The starting design is a 63-residue minibinder that lays two helices against a Holliday junction resolvase from Eubacteriales, covering a largely hydrophobic stretch of strands along with the neighbouring loops and the end of a helix.

Target sequence: MARTNYQRGYEIERKIVHQLTDQGYLVLRSAGSHSKIDVLGISKQRIVAVQSKRTKKFTPSVYKKEIQQIQEILQEYELGEKIDFEFWVWVDREGFRKWKVTDEVVKEVA

Starting binder sequence: MSKKKKIKLLIKKAKRIMKKIEKSDEETFGDYLAELTEVKIALQIALNGNFEKIPPEAFKDND

Predicted starting complex, target first:
Amino acid sequence: MARTNYQRGYEIERKIVHQLTDQGYLVLRSAGSHSKIDVLGISKQRIVAVQSKRTKKFTPSVYKKEIQQIQEILQEYELGEKIDFEFWVWVDREGFRKWKVTDEVVKEVA
Amino acid sequence: MSKKKKIKLLIKKAKRIMKKIEKSDEETFGDYLAELTEVKIALQIALNGNFEKIPPEAFKDND
């Protein structure tokens, strides 16, 4: 057994931390349990919450349930104006594909 | 306090502490960073649905 799911998740988390730090967020380490939100970035004005996945082959339909769960959190707690939720998929050899998720819209972003 | 109010309180606390960090000096920065870290952990636990794992002290808004 070469790597655990935890070790693979840690590598992706490090990449997310680096990118959010470059965008000006203060990024603090994850609390460590299996969770929907892997990384949280905080600035004076904005909070960004990132859920991430890793895949060798990108098949967009496989993430519909995860995205719907994010939308349910946004709706249940009325967070659409308070937290930016993003869904990031690391595709091996290709990099991240990213979506901004609101309670009404899911849009791929750069 | 409802789950919705708890999350909104943690967000408000995080933003308030971040403003304090911006104005901090060498004597206060570490304390504010520790405060922010505790609030960030609580917020992340709450967003993952695990409110019972958060110490009740996290939801006090009187400092």

On the binder's first helix, Ile7, Ile11 and Met18 supply nonpolar contacts, while Lys4 and Lys8 pair with target Glu78 and Glu22 pairs with target Lys44. The second helix runs across target Leu26, Leu28, Leu40 and Ile42 and reaches the loop around Ile37. Just past that helix, binder Phe51 rests on target Tyr77.

All the structures and binding outcomes here are computed, and none has been measured. Each step mutates the running best, initially the starting design, and is judged against it. Mutations are always in the binder.

## Step 1: Leu43Ile

Leu43, on the second helix, sits against target Leu40. Exchanging it for isoleucine is predicted to impair binding severely, and leucine stays. The variant cannot be placed reliably on the target, so there are no new contacts to read. Isoleucine branches closer to the backbone, and that shape may fit poorly here.

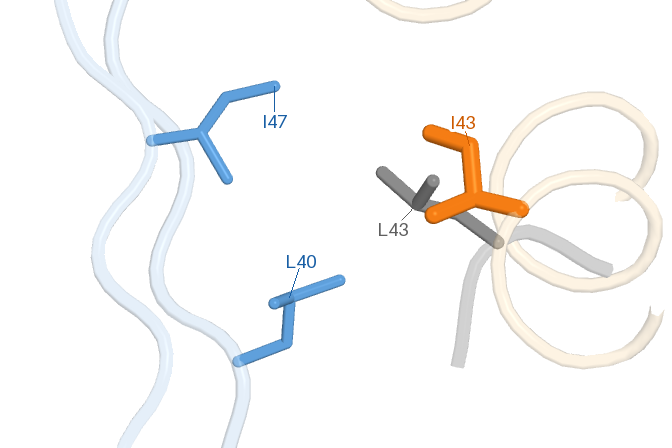
Leu43Ile overlaid on the earlier pose, with the old side chain in gray, the new one in orange, and target Leu40 and Ile47 in blue. Each close-up shows one of several predicted models, with close polar atoms joined by dashes; a bond that most other predictions lack is treated as absent in the text.

## Step 2: Ile11Leu and Leu43Pro

Ile11 touches target Ile47, Lys82 and Ile83, and Leu43 meets target Leu40. Together these mutations are expected to hurt badly, and both are dropped. Again no trustworthy pose emerges. Proline within a helix is the natural suspect, since it lacks the amide hydrogen that helical bonding needs, but its effect cannot be separated from that of Ile11Leu.

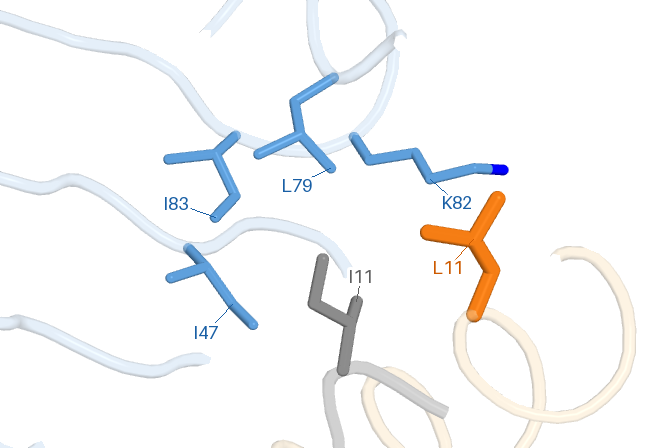
Ile11Leu overlaid on the earlier pose, among target Ile47, Leu79, Lys82 and Ile83.

## Step 3: Glu22Asp and Phe51Tyr

Glu22 forms a salt bridge with target Lys44, and Phe51 leans on target Tyr77. Predicted affinity decreases sharply, so the starting design remains the running best. The variant's placement is too uncertain to explain the loss. A shorter acid might struggle to reach the lysine, or the added hydroxyl might be awkward to accommodate.

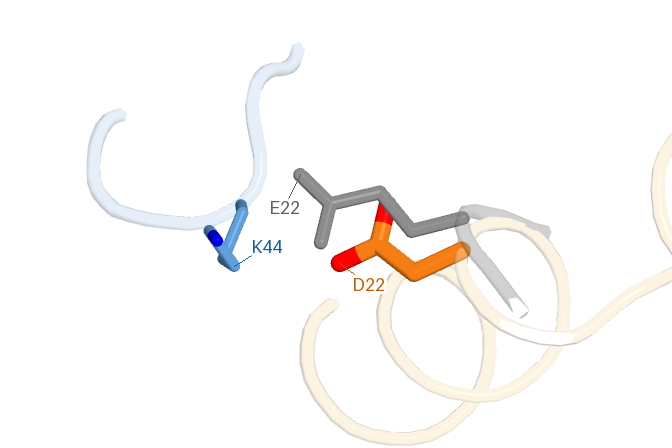
Glu22Asp overlaid on the earlier pose, beside target Lys44.

## Step 4: Lys40Ala

Binder Lys40 lies across target Leu28, Leu40 and Ile42 and hydrogen-bonds to the backbone of Leu28 and Arg29. Cutting it back to alanine is predicted to improve binding greatly, and this variant becomes the running best.

Ala40 only grazes the same hydrophobic residues. Binder Ile41 now reaches target Leu28, while binder Met18 loses target Leu26. Probably the hydrogen bonds never repaid the cost of holding a long, charged side chain against a greasy surface, and a small residue lets the helix settle.

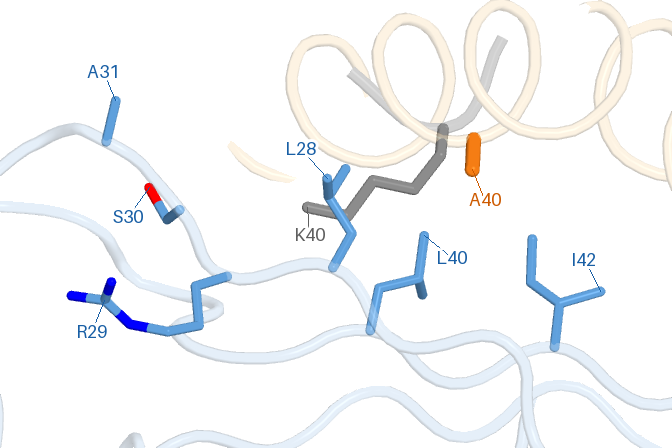
Lys40Ala with target Leu28, Arg29, Leu40 and Ile42.

## Step 5: Ile7Leu

Ile7 contacts both Tyr77 and Leu79 of the target. Leucine here is predicted to be harmful and is not kept. It holds on to Tyr77 but loses Leu79, which suggests that isoleucine's branching fills this corner better.

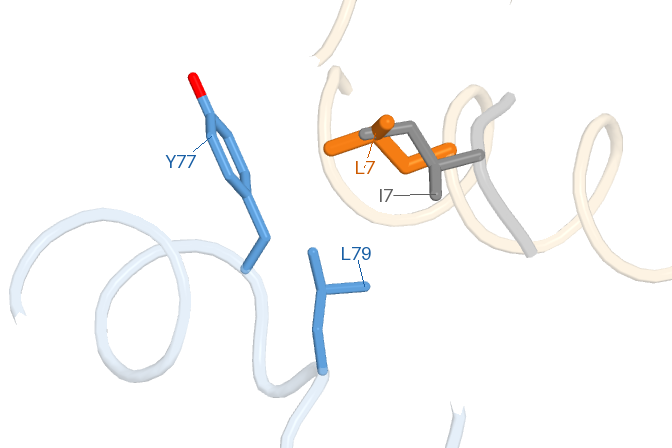
Ile7Leu next to target Tyr77 and Leu79.

## Step 6: Lys4Ala

Lys4 lies against target Tyr77 and Glu78, making a salt bridge with the latter. Alanine is predicted to be harmless but no real gain, so lysine stays. Ala4 keeps only the Tyr77 contact, and binder Ile11 loses touch with target Lys82. The salt bridge seems dispensable, perhaps because binder Lys8 also pairs with Glu78.

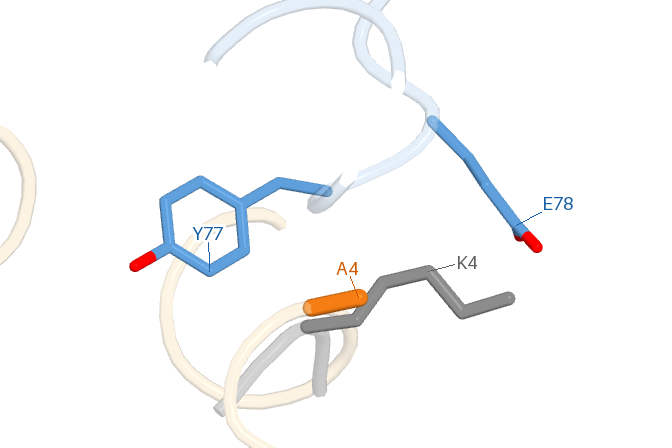
Lys4Ala beside target Tyr77 and Glu78.

## Step 7: Ala14Ile and Ile41Glu

Ala14 scarcely reaches target Ile42, while Ile41 rests on target Leu28. The pair is expected to help, and both mutations enter the running best.

Ile14 now presses against target Ile42 and Ile47, Glu41 keeps the Leu28 contact, and binder Leu43 picks up target Ile83. Filling spare room over the hydrophobic strands is an appealing explanation, but neither mutation is tested alone, so the credit belongs to the pair.

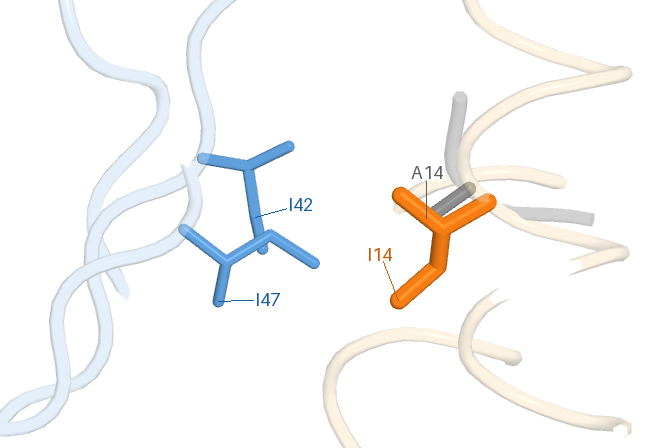
Ala14Ile with target Ile42 and Ile47.

## Step 8: Leu43Ile in the current background

Leu43 by now touches target Leu40, Ile47 and Ile83. Isoleucine is again predicted to impair binding, though less drastically than in step 1, and is rejected.

Ile43 retains only Leu40. Elsewhere, binder Lys8 and Glu22 gain contact with target Glu78 and Lys44 respectively, and binder Lys15 comes near the like-charged target Lys82. The likeliest reading is that leucine, forking farther from the backbone, reaches surface that its isomer cannot.

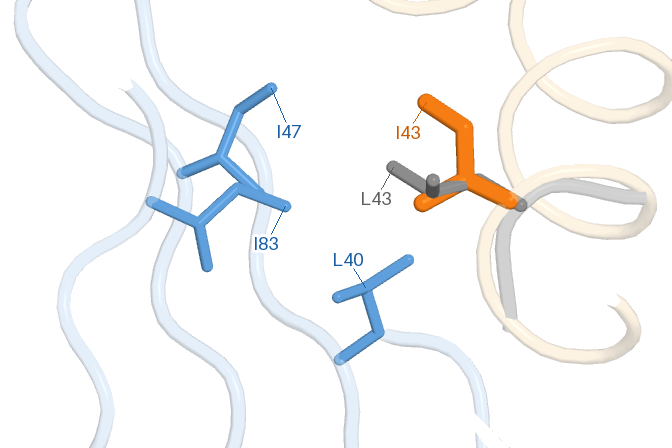
Leu43Ile with target Leu40, Ile47 and Ile83.

## Step 9: Gln44Leu

Gln44 touches target Ser30 and Leu40 and hydrogen-bonds to the backbone of Ile37 and Asp38. With leucine, predicted affinity increases, and the mutation is carried forward.

Leu44 gives up those bonds and nestles among target Leu28, Arg29, Ser30, Ile37 and Leu40. Binder Glu22 gains contact with target Lys44, while binder Leu43 loses target Ile47. As with position 40, one turn away, this patch appears to reward nonpolar fit over hydrogen bonding.

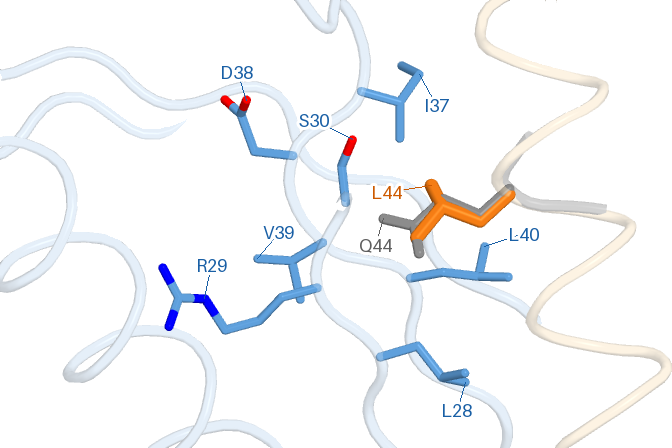
Gln44Leu among target Leu28, Arg29, Ser30, Ile37, Asp38 and Leu40.

## Step 10: Lys4Leu and Glu41Pro

Lys4 still meets target Tyr77 and Glu78, and Glu41 lies on target Leu28. This combination is expected to hurt and is set aside.

Both new residues keep those neighbours, though the salt bridge goes. Binder Ile14, Glu22 and Ala40 lose contact with target Ile47, Lys44 and Ile42 respectively. Since position 4 tolerated alanine, proline distorting the second helix is the more plausible cause, although this step does not isolate it.

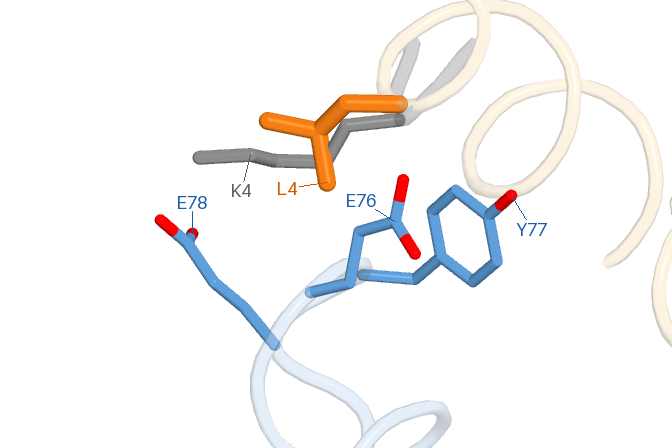
Lys4Leu near target Glu76, Tyr77 and Glu78.

## Step 11: Ile14Met and Leu44Phe

Ile14 covers target Ile42 and Ile47, and Leu44 occupies the patch bounded by target Leu28, Ile37 and Leu40. Predicted affinity decreases, leaving the running best unchanged.

Met14 keeps the same partners and Phe44 adds target Asp38 and Val39, but binder Met18 comes away from target Ser43 and Lys44. The bulky ring may prop the binder up, or flexible methionine may fit less snugly. Either way, a side chain that touches more residues need not make a better design.

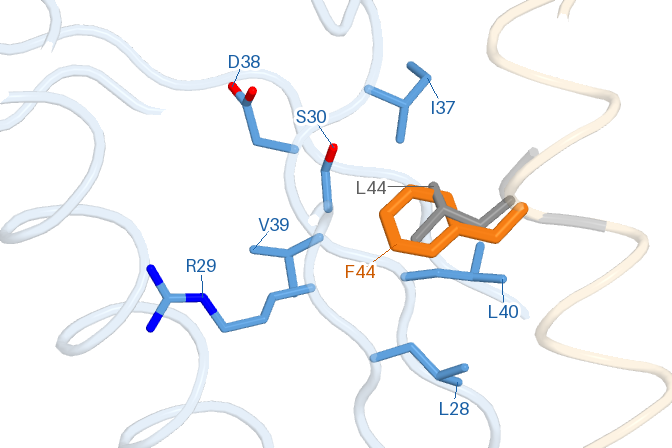
Leu44Phe with target Leu28 through Ser30 and Ile37 through Leu40.

## Step 12: Ile11Ser and Leu44Met

Ile11 sits on target Lys82 and Ile83, while Leu44 has target Leu28, Ile37 and Leu40 among its neighbours. The double mutation is predicted to be very harmful and is discarded.

Ser11 only brushes Ile83, Met44 trades target Leu28 for Val39, and binder Glu22 loses its close contact with target Lys44. Putting a small polar residue in place of a hydrophobic anchor probably accounts for much of the damage, though methionine may contribute.

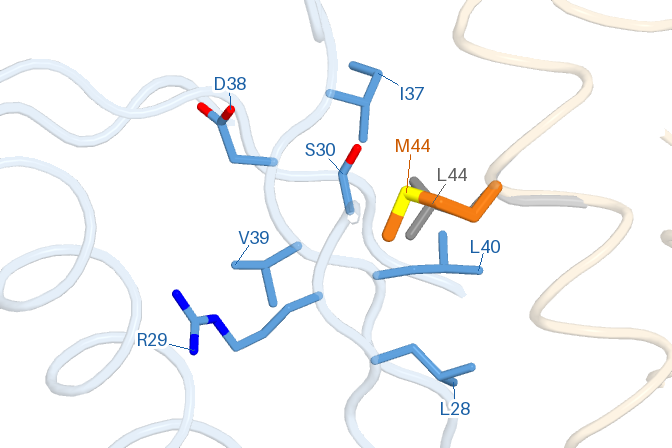
Leu44Met among target Leu28, Arg29, Ser30, Ile37, Val39 and Leu40.

## Step 13: Lys4Glu

This mutation reverses the charge of Lys4, which touches target Tyr77 and pairs with Glu78. Predicted binding is essentially unchanged, and lysine is retained. Glu4 stays on Tyr77 despite the nearby negative charge of Glu78, and binder Leu43 regains target Ile47. Charge evidently matters little here, possibly because water screens it.

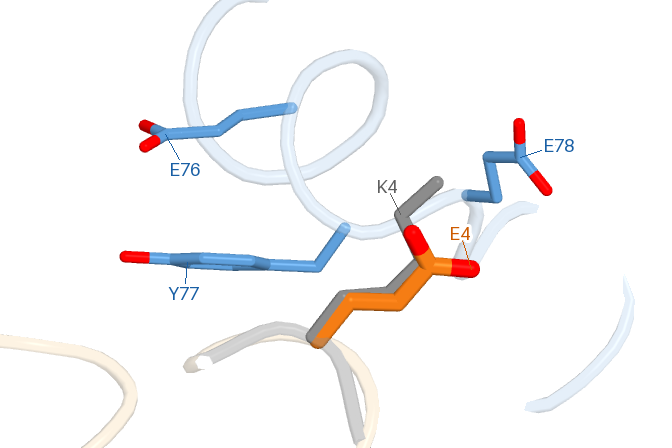
Lys4Glu near target Glu76, Tyr77 and Glu78.

## Step 14: Met18Lys

Met18 lies along target Ile42, Ser43 and Lys44. Lysine is expected neither to help nor to hurt, so methionine stays. Lys18 replaces those contacts with a hydrogen bond to the Ser43 backbone, and binder Leu43 again picks up target Ile47. The gains and losses may roughly cancel.

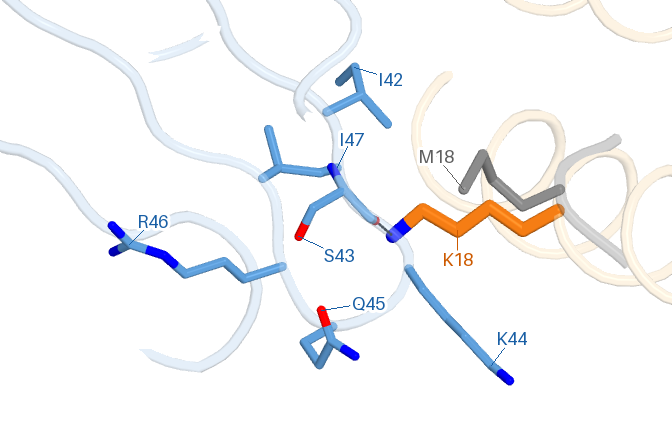
Met18Lys alongside target Ile42 through Ile47.

## Step 15: Leu36Val and Glu41Ala

Leu36 touches target Leu26, and Glu41 touches target Leu28. Shortening both is predicted to be harmless, without displacing the running best. Val36 and Ala41 make only glancing contact with those partners, which suggests that neither position bears much of the load.

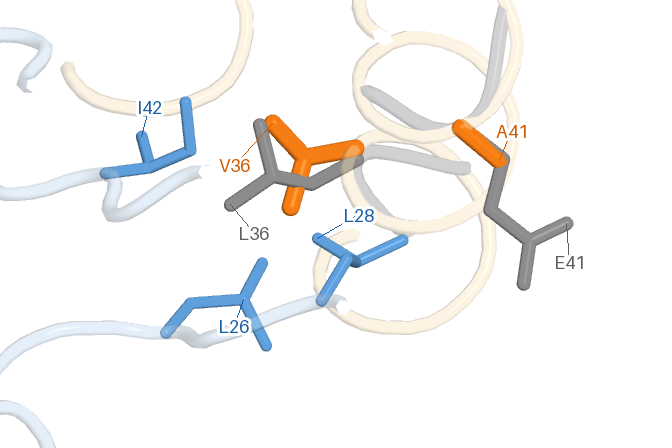
Leu36Val and Glu41Ala with target Leu26, Leu28 and Ile42.

## Step 16: Glu41Leu

Here Glu41, next to target Leu28, is changed alone. Predicted affinity holds about steady, and glutamate remains. Leu41 merely skims Leu28, while binder Asn48 gains a hydrogen bond to target Ser30. Position 41 seems too peripheral for a hydrophobic side chain to earn anything.

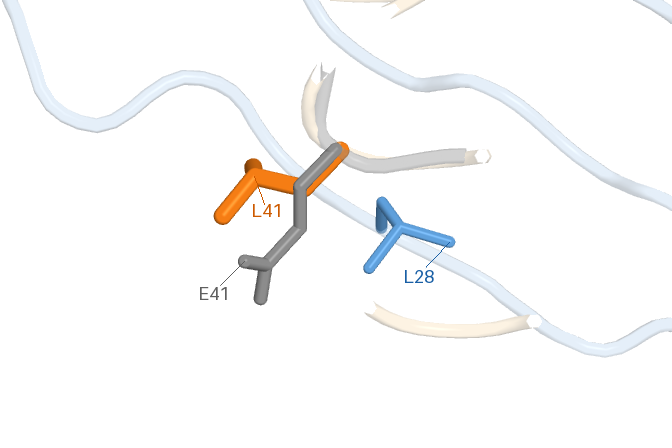
Glu41Leu beside target Leu28.

## The overall best design

The best design is the one reached in step 9, carrying Ala14Ile, Lys40Ala, Ile41Glu and Gln44Leu. It is predicted to bind far better than the start, and its interface is modelled with confidence.

Final binder sequence: MSKKKKIKLLIKKIKRIMKKIEKSDEETFGDYLAELTEVAEALLIALNGNFEKIPPEAFKDND

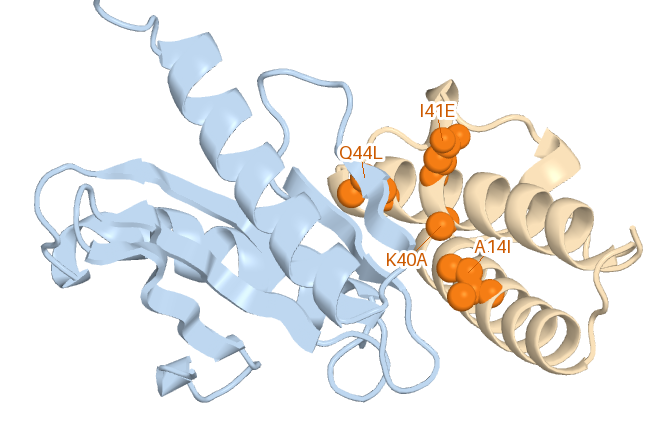
The whole final complex, with the target in pale blue, the binder in pale orange and the side chains that differ from the start as orange spheres.

## What this target wants from a binder

The predictions favor well-fitted nonpolar side chains over the target's Leu28, Leu40, Ile42, Ile47 and Ile83. On the binder's second helix, that means a small residue at position 40, where alanine gives the largest predicted gain, and leucine at 43 and 44. On the first helix, isoleucine is favored at 7, against target Tyr77 and Leu79, and at 11 and 14, although the evidence for those two comes from paired mutations.

Binder Lys8, Leu47 and Asn48 also make contacts but are never varied. Glu22 and Phe51 are best left alone, since even conservative changes to the two together are predicted to be very harmful. Positions 4, 18, 36 and 41 are more forgiving, with position 4 accepting even a reversed charge.

The predictions argue against lysine at 40 and glutamine at 44, despite their hydrogen bonds, and against treating leucine and isoleucine as interchangeable at 7 or 43. With less certainty, because each came with another mutation, they also disfavor proline in the second helix, serine at 11, methionine at 14, and phenylalanine or methionine at 44.